Biochemist: The target is tubulin polymerization-promoting protein family member 3: MAENSDITSLEDSFRKFAIYGDTKATGQEMTGKNWSKLCKDCKVNDGKAITGTDVDIVFSKVKAKSARVITYEEFTKALEELSAKRFKGKSKEEAYEAICKLVAGKEPVSAGITV

The starting nanobody, numbered sequentially along its chain, is: EVQLVESGGGVVQPGGSLRLSCAASGFTFFHYYMHWVRQAPGKGPEWVSSIDMFSGTIKYADSVKGRFTISRDNSKNTLYLQMNSLRPEDTALYYCARTLYYLSRSELESGYFDYSSQGTLVTVSS

In silico complex, binder last:
């Protein structure tokens, strides 16, 4: 039965990045810092089609006016917006699926471990 | 305006088949999990089946497993339920619902849906 594990999901990745480096976080909201890290670690920010500037702009666009965090709903909208630029030439659905595949199942890359 | 409009209900004999459709508009269909729910006369809602955004994860209530098949066509913004080997206890108002979030079995059974349609009646009777 794959109910709990059939989602190495977009939601699961959202939660893992949302709590990264913050023992008080609940995983329900994501800071701009962790959003940027998600885009980098998952290769949404590839340094070519999508840059750190694109990532910051879309965060500001989808967040609530006075908020400093995004919800999961706002996160899905941010990914769709970036997907059009990241995967030019695909339909809306195909681009969104492609960007979701980059993010689903990913965990934050930890800082290097010193030996 | 968010809309979910179902069709395909009707009267069928036990052992028969029906296919329900749920047409979506007013939102980005391929962002959402989709669900079928039914409500028998005089009873509370009962979750039937769910499908993820890309048809990768599909779930069924034990009572319908092996007889019902959920599917979706994202290019047509449409959700489907193929119902085979119908029984009198399948008689209910069937409606579709969406969620943005993955729901656990208990959450599905508790009815934590973002938006639900009005429903189409399925009657299984001799």
């Amino acid at each position: 039965m794959a109910e709990n594990s059939d989602i190495t999901s977009l939601e699961d990745s959202f939660r893992k990045f949302a709590i990264y480096g913050d023992t008080k976080a609940t995983g329900q909201e994501m800071t701009g810092k962790n959003w940027s890290k998600l885009c980098k670690d998952c290769k949404v920010n590839d340094g070519k089609a999508i840059t750190g500037t694109d990532v910051d702009i879309v965060f500001s666009k989808v967040k609530a006016k006075s908020a400093r965090v995004i919800t999961y709903e706002e996160f899905t909208k941010a990914l769709e917006e970036l997907s059009a630029k990241r995967f030019k030439g695909k339909s809306k659905e195909e681009a969104y699926e492609a960007i979701c595949k980059l993010v689903a199942g990913k965990e934050p890359v930890s800082a290097g471990i010193t030996v | 305006e968010v809309q979910l409009v179902e069709s395909g209900g009707g009267v069928v004999q036990p052992g028969g088949s029906l296919r329900l459709s749920c047409a979506a508009s007013g939102f980005t269909f391929f962002h959402y999990y989709m669900h079928w729910v039914r409500q028998a006369p005089g009873k509370g809602p009962e979750w039937v089946s769910s499908i993820d955004m890309f048809s990768g994860t599909i779930k069924y209530a034990d009572s319908v497993k092996g007889r019902f098949t959920i599917s979706r066509d994202n290019s047509k913004n449409t959700l489907y339920l193929q119902m085979n080997s119908l029984r009198p206890e399948d008689t209910a108002l069937y409606y579709c619902a969406r969620t943005l979030y993955y729901l656990s079995r208990s959450e599905l059974e508790s009815g934590y849906f973002d938006y639900s349609s009005q429903g189409t009646l399925v009657t299984v009777s001799s």

Structural biologist: Every structure here is predicted, and every change in binding is a model's judgement of those structures rather than a measurement.

Biochemist: What happens when the nanobody's phenylalanine 54 goes to histidine?

Structural biologist: Phe54 rests against the target's Tyr96 and Glu97. With histidine, the modelled interaction gets much weaker, and no reliable binding pose emerges. The smaller, more polar ring probably suits this helical surface poorly. The starting design remains our reference, the best so far.

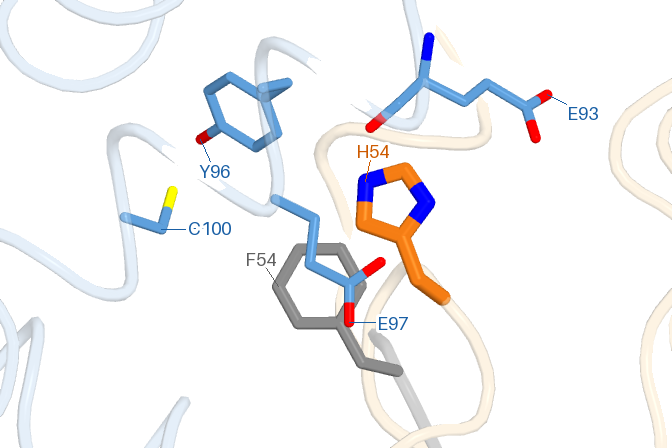
Phenylalanine 54 to histidine, with the old side chain gray, the new one orange, and target residues including Tyr96 and Glu97 blue. Dashes in these pictures mark polar contacts in a single prediction; only those that persist from model to model count as bonds in the text.

Biochemist: How about serine 104 to lysine together with arginine 105 to tyrosine?

Structural biologist: Neither original residue keeps a consistent contact with the target. The pair strengthens the modelled interaction and enters the reference. The replacements make no lasting contact either, and the binder's Tyr33 stops packing against target Ile7, so the contacts don't explain the gain.

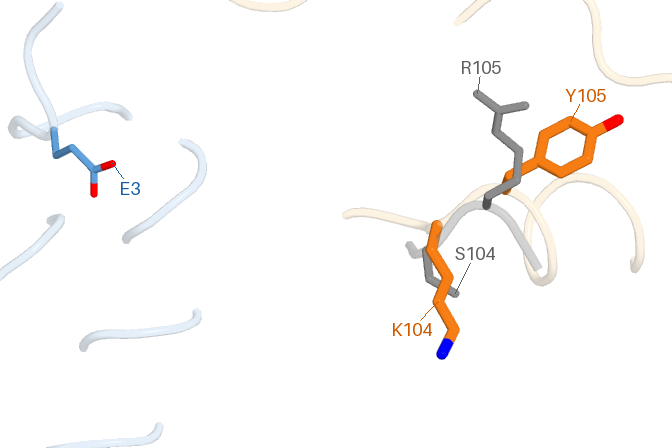
Serine 104 to lysine and arginine 105 to tyrosine, shown with target Glu3.

Biochemist: And histidine 31 to proline?

Structural biologist: His31 lies against target Thr76, Glu80 and Tyr96, hydrogen-bonding to Glu80. The modelled interaction becomes far weaker, so histidine stays. The nanobody can't be placed with confidence, perhaps because proline removes that hydrogen bond and constrains the loop.

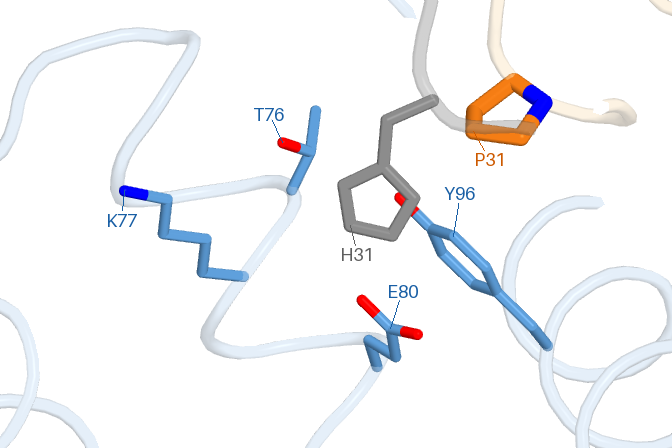
Histidine 31 to proline, beside target Thr76, Glu80 and Tyr96.

Biochemist: What does phenylalanine 54 to isoleucine do?

Structural biologist: It replaces the ring lying on target Tyr96 and Glu97, and the modelled interaction is much weaker than the reference's. There is no trustworthy pose to inspect, but hydrophobicity alone seems insufficient here.

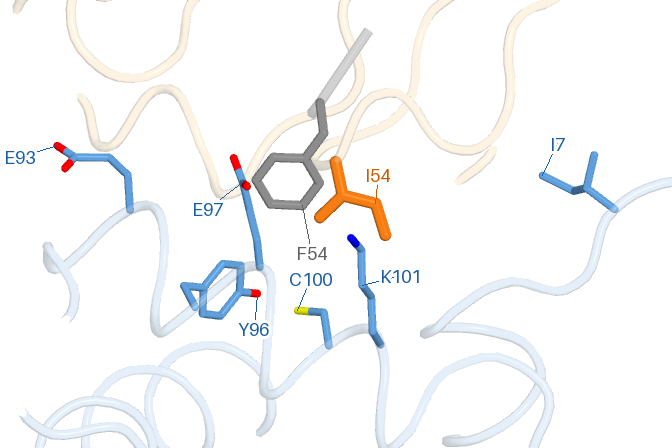
Phenylalanine 54 to isoleucine, near target Ile7, Tyr96 and Glu97.

Biochemist: What about histidine 31 to glutamine?

Structural biologist: Again, His31 contacts target Thr76, Glu80 and Tyr96. This swap greatly weakens the modelled interaction and is dropped. The pose is uncertain. Since glutamine can also donate hydrogen bonds, that ability is probably only part of what the position needs.

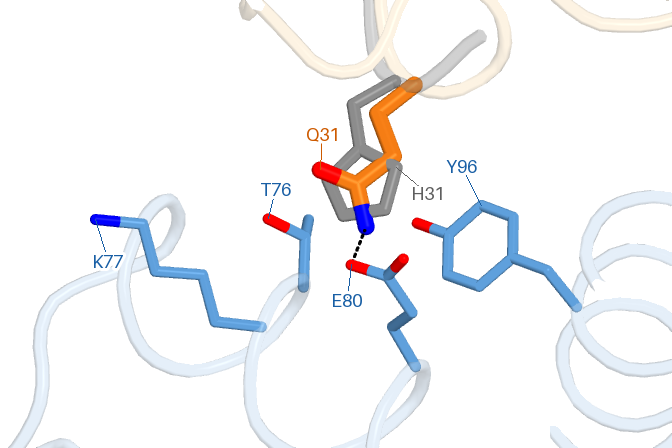
Histidine 31 to glutamine, with target Thr76, Glu80 and Tyr96.

Biochemist: This round pairs phenylalanine 54 to tryptophan with tyrosine 101 to phenylalanine. How does it fare?

Structural biologist: Phe54 meets target Tyr96 and Glu97, while Tyr101 meets target Glu11 and Tyr72. The modelled interaction gets weaker, and neither swap is kept. Both new rings preserve those contacts, and tryptophan also reaches target Cys100. Its bulk or the missing hydroxyl at 101 could be responsible, but the effects can't be separated.

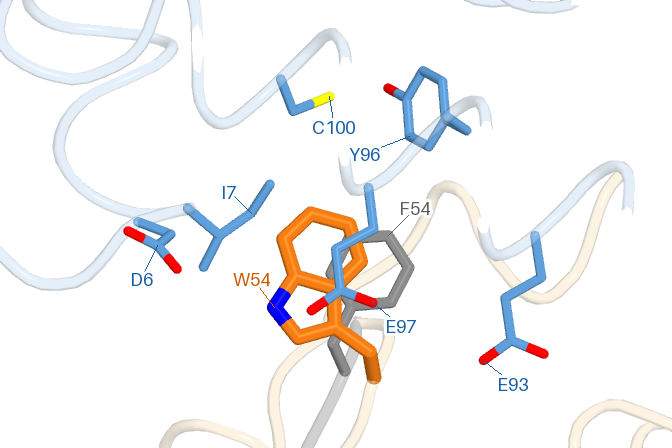
Phenylalanine 54 to tryptophan, by target Tyr96, Glu97 and Cys100.

Biochemist: And tyrosine 32 to phenylalanine with tyrosine 102 to isoleucine?

Structural biologist: Tyr32 grazes target Glu73, and Tyr102 makes a backbone hydrogen bond with target Glu11. The result is a weaker modelled interaction, so the reference holds. Phe32 has no persistent contact, and Ile102 only brushes target Ile7, Ser9 and Glu11. Losing the backbone bond may contribute.

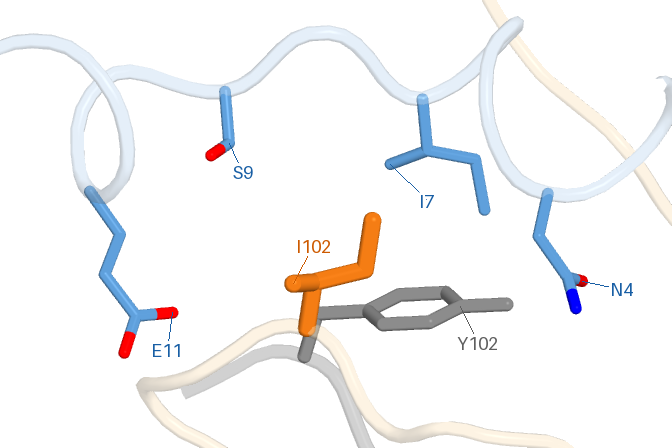
Tyrosine 102 to isoleucine, near target Ile7, Ser9 and Glu11.

Biochemist: What comes of phenylalanine 30 to methionine?

Structural biologist: Phe30 nestles among target Glu80, Lys92, Glu93 and Tyr96. The modelled interaction is essentially unchanged, and the reference keeps phenylalanine. Methionine covers the same residues, while the binder's His31 gains a hydrogen bond to target Thr76. A flexible nonpolar chain apparently serves about as well as the ring.

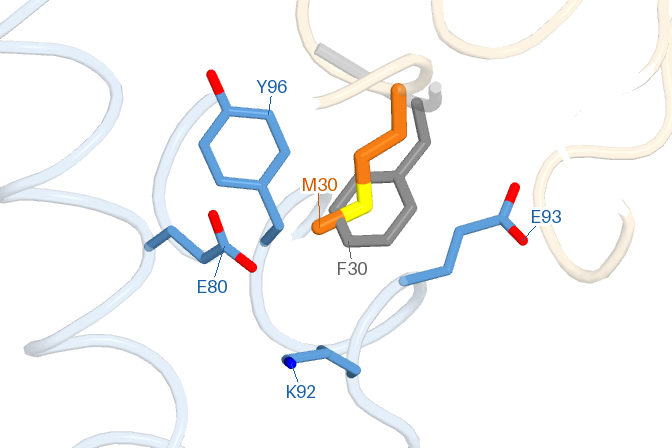
Phenylalanine 30 to methionine, among target Glu80, Lys92, Glu93 and Tyr96.

Biochemist: How about aspartate 52 to serine plus tyrosine 101 to lysine?

Structural biologist: Asp52 just reaches target Thr8, and Tyr101 leans on target Glu11 and Tyr72. Together the swaps weaken the modelled interaction, and both are discarded. Ser52 hydrogen-bonds to target Asp6. Lys101 keeps tyrosine's neighbours but forms no salt bridge, so its charge may bring little benefit, though either swap could cause the loss.

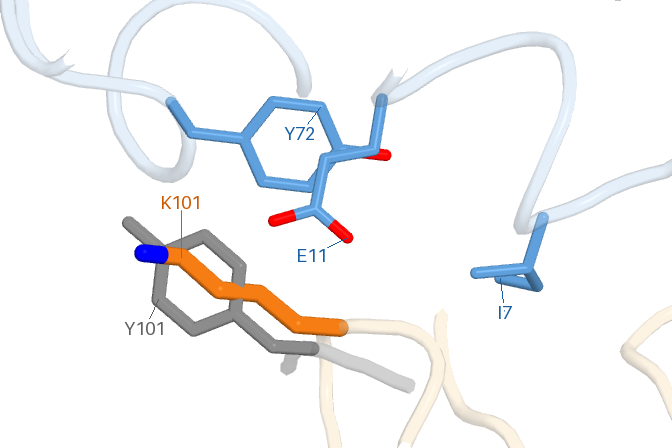
Tyrosine 101 to lysine, with target Ile7, Glu11 and Tyr72.

Biochemist: And histidine 31 to arginine?

Structural biologist: Histidine sits against target Thr76, Glu80 and Tyr96, with its hydrogen bond to Glu80. The modelled interaction gets stronger, and Arg31 joins the reference. It keeps those neighbours, adds target Lys77, hydrogen-bonds to Thr76 and forms a salt bridge with Glu80. Its long chain and flat, charged tip probably combine packing and charge pairing as glutamine and proline cannot.

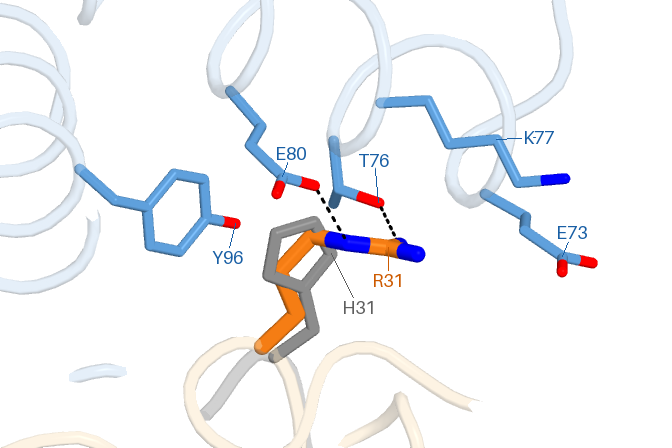
Histidine 31 to arginine, beside target Thr76, Lys77, Glu80 and Tyr96.

Biochemist: What about tyrosine 101 to arginine?

Structural biologist: The tyrosine contacts target Glu11 and Tyr72. Arginine makes the modelled interaction stronger and is carried forward. It retains both contacts and adds a salt bridge to Glu11, the likely source of the gain. Lysine makes no such bridge, which suggests that reach and geometry matter alongside charge.

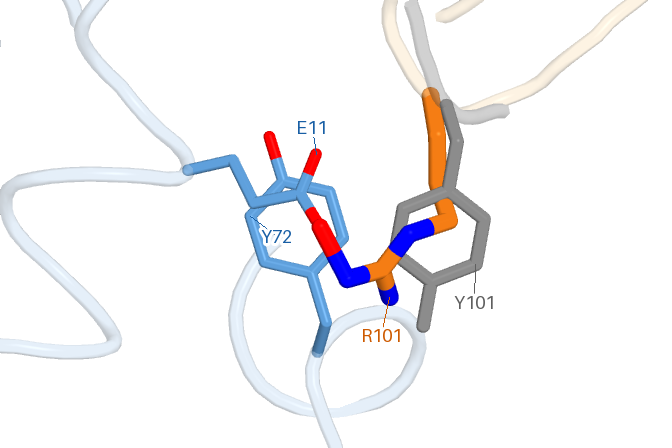
Tyrosine 101 to arginine, with target Glu11 and Tyr72.

Biochemist: How do methionine 53 to leucine and glycine 56 to histidine do together?

Structural biologist: Met53 presses against target Ile7, while Gly56 has no regular partner. The modelled interaction strengthens, making this the reference. Leu53 stays on Ile7, and His56 lightly touches target Glu97. Leucine may fit more snugly, or histidine may influence the loop, but neither can take sole credit.

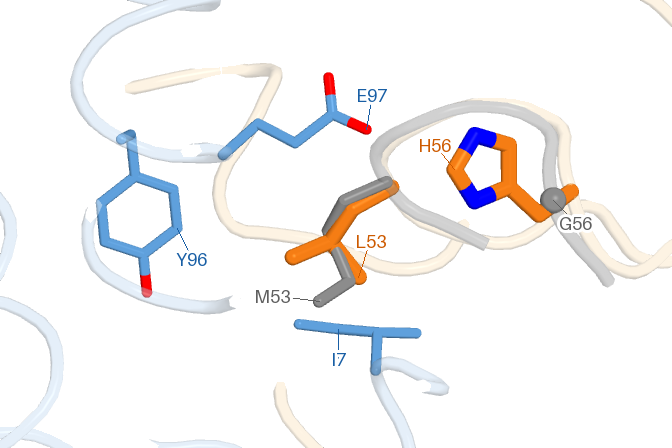
Methionine 53 to leucine and glycine 56 to histidine, near target Ile7, Tyr96 and Glu97.

Biochemist: And tyrosine 33 to arginine with tyrosine 102 to glutamate?

Structural biologist: Tyr33 skims target Ile7 and Thr8. Tyr102 now lies on Thr8 and still has its backbone bond to target Glu11. The modelled interaction comes out weaker, so both tyrosines stay. Arg33 remains peripheral, while Glu102 contacts and hydrogen-bonds to Thr8 but loses the Glu11 bond. Another negative charge near Glu11 may be unfavorable.

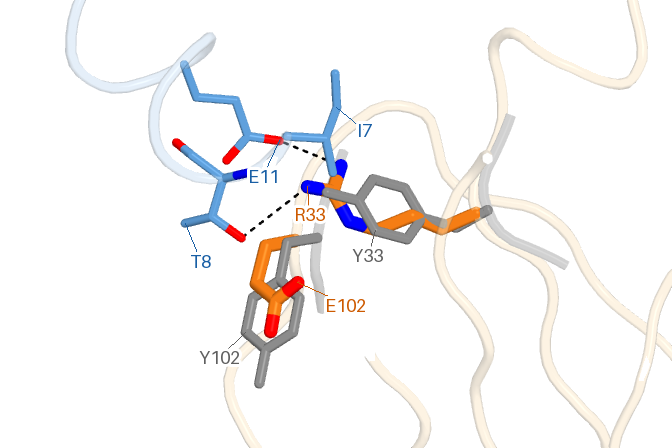
Tyrosine 33 to arginine and tyrosine 102 to glutamate, by target Ile7, Thr8 and Glu11.

Biochemist: What follows from threonine 28 to lysine plus phenylalanine 54 to leucine?

Structural biologist: In this reference, Thr28 touches and hydrogen-bonds to target Glu80, and Phe54 contacts target Ile7, Glu93, Tyr96 and Glu97. The modelled interaction weakens sharply, and the pair is set aside. No dependable pose results. Losing the ring would fit the earlier rounds, though Lys28 may also contribute.

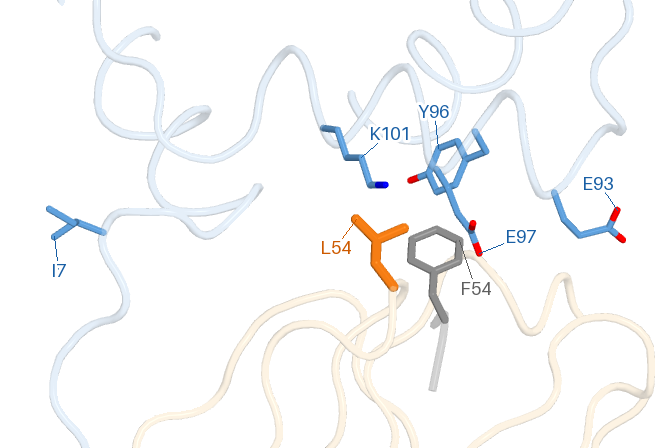
Phenylalanine 54 to leucine, among target Ile7, Glu93, Tyr96 and Glu97.

Biochemist: And phenylalanine 54 to leucine with tyrosine 102 to proline?

Structural biologist: Phe54 has those same partners, and Tyr102 engages target Thr8 and Glu11. This gives a far weaker modelled interaction, leaving the reference in place. Leu54 retains only target Glu93 and Glu97, and Pro102 has no stable contact. The binder's Leu53 picks up target Tyr96, but it and Asp52 leave target Ile7, and binder Asn74 loses its hydrogen bond to Glu93. The swaps seem to disturb the wider interface.

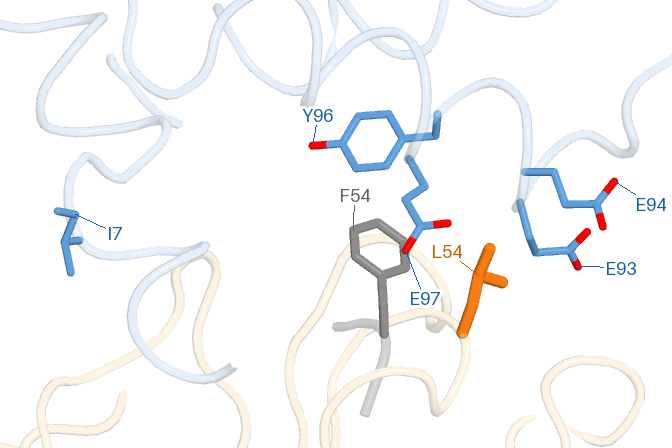
Phenylalanine 54 to leucine, shown with target Ile7, Glu93, Glu94, Tyr96 and Glu97.

Biochemist: What about arginine 31 to histidine with arginine 101 to phenylalanine?

Structural biologist: The arginines form salt bridges with target Glu80 and Glu11, respectively. Without them the modelled interaction gets much weaker, so both stay. His31 still hydrogen-bonds to Glu80, and Phe101 rests on target Glu11 and Tyr72, but both bridges vanish and binder Thr28 lets go of Glu80. The lost charge pairing is a likely cause.

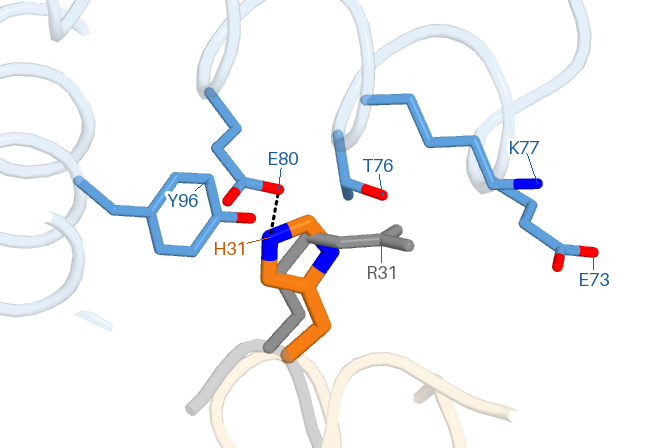
Arginine 31 to histidine, beside target Thr76, Lys77, Glu80 and Tyr96.

Biochemist: Which design ranks highest overall?

Structural biologist: The one carrying Arg31, Leu53, His56, Arg101, Lys104 and Tyr105. Its interface is confidently predicted, and its modelled interaction is far stronger than the starting design's. Its sequence is: EVQLVESGGGVVQPGGSLRLSCAASGFTFFRYYMHWVRQAPGKGPEWVSSIDLFSHTIKYADSVKGRFTISRDNSKNTLYLQMNSLRPEDTALYYCARTLRYLKYSELESGYFDYSSQGTLVTVSS

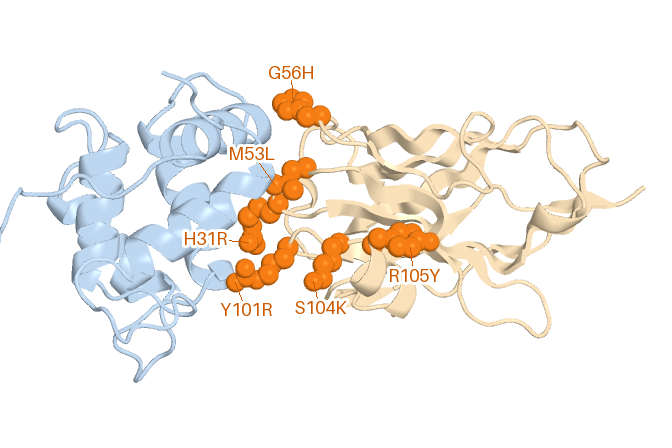
The whole final complex, with the target pale blue, the binder pale orange, and side chains that differ from the start as orange spheres.

Biochemist: So what does this target want from a binder?

Structural biologist: The predictions favor arginines at binder positions 31 and 101, lying along the target's helices and pairing with its Glu80 and Glu11. They favor phenylalanine at 54 against target Ile7, Tyr96 and their neighbours, a nonpolar residue at 53, and phenylalanine or methionine at 30. Binder Thr28, Asn74 and the Tyr102 backbone contact supply hydrogen bonds, while Leu100 covers target Tyr72 and Glu73.

They disfavor proline or glutamine at 31 and histidine or isoleucine at 54. Leucine or tryptophan at 54, and isoleucine, glutamate or proline at 102, also look worth avoiding, though that evidence comes only from paired swaps.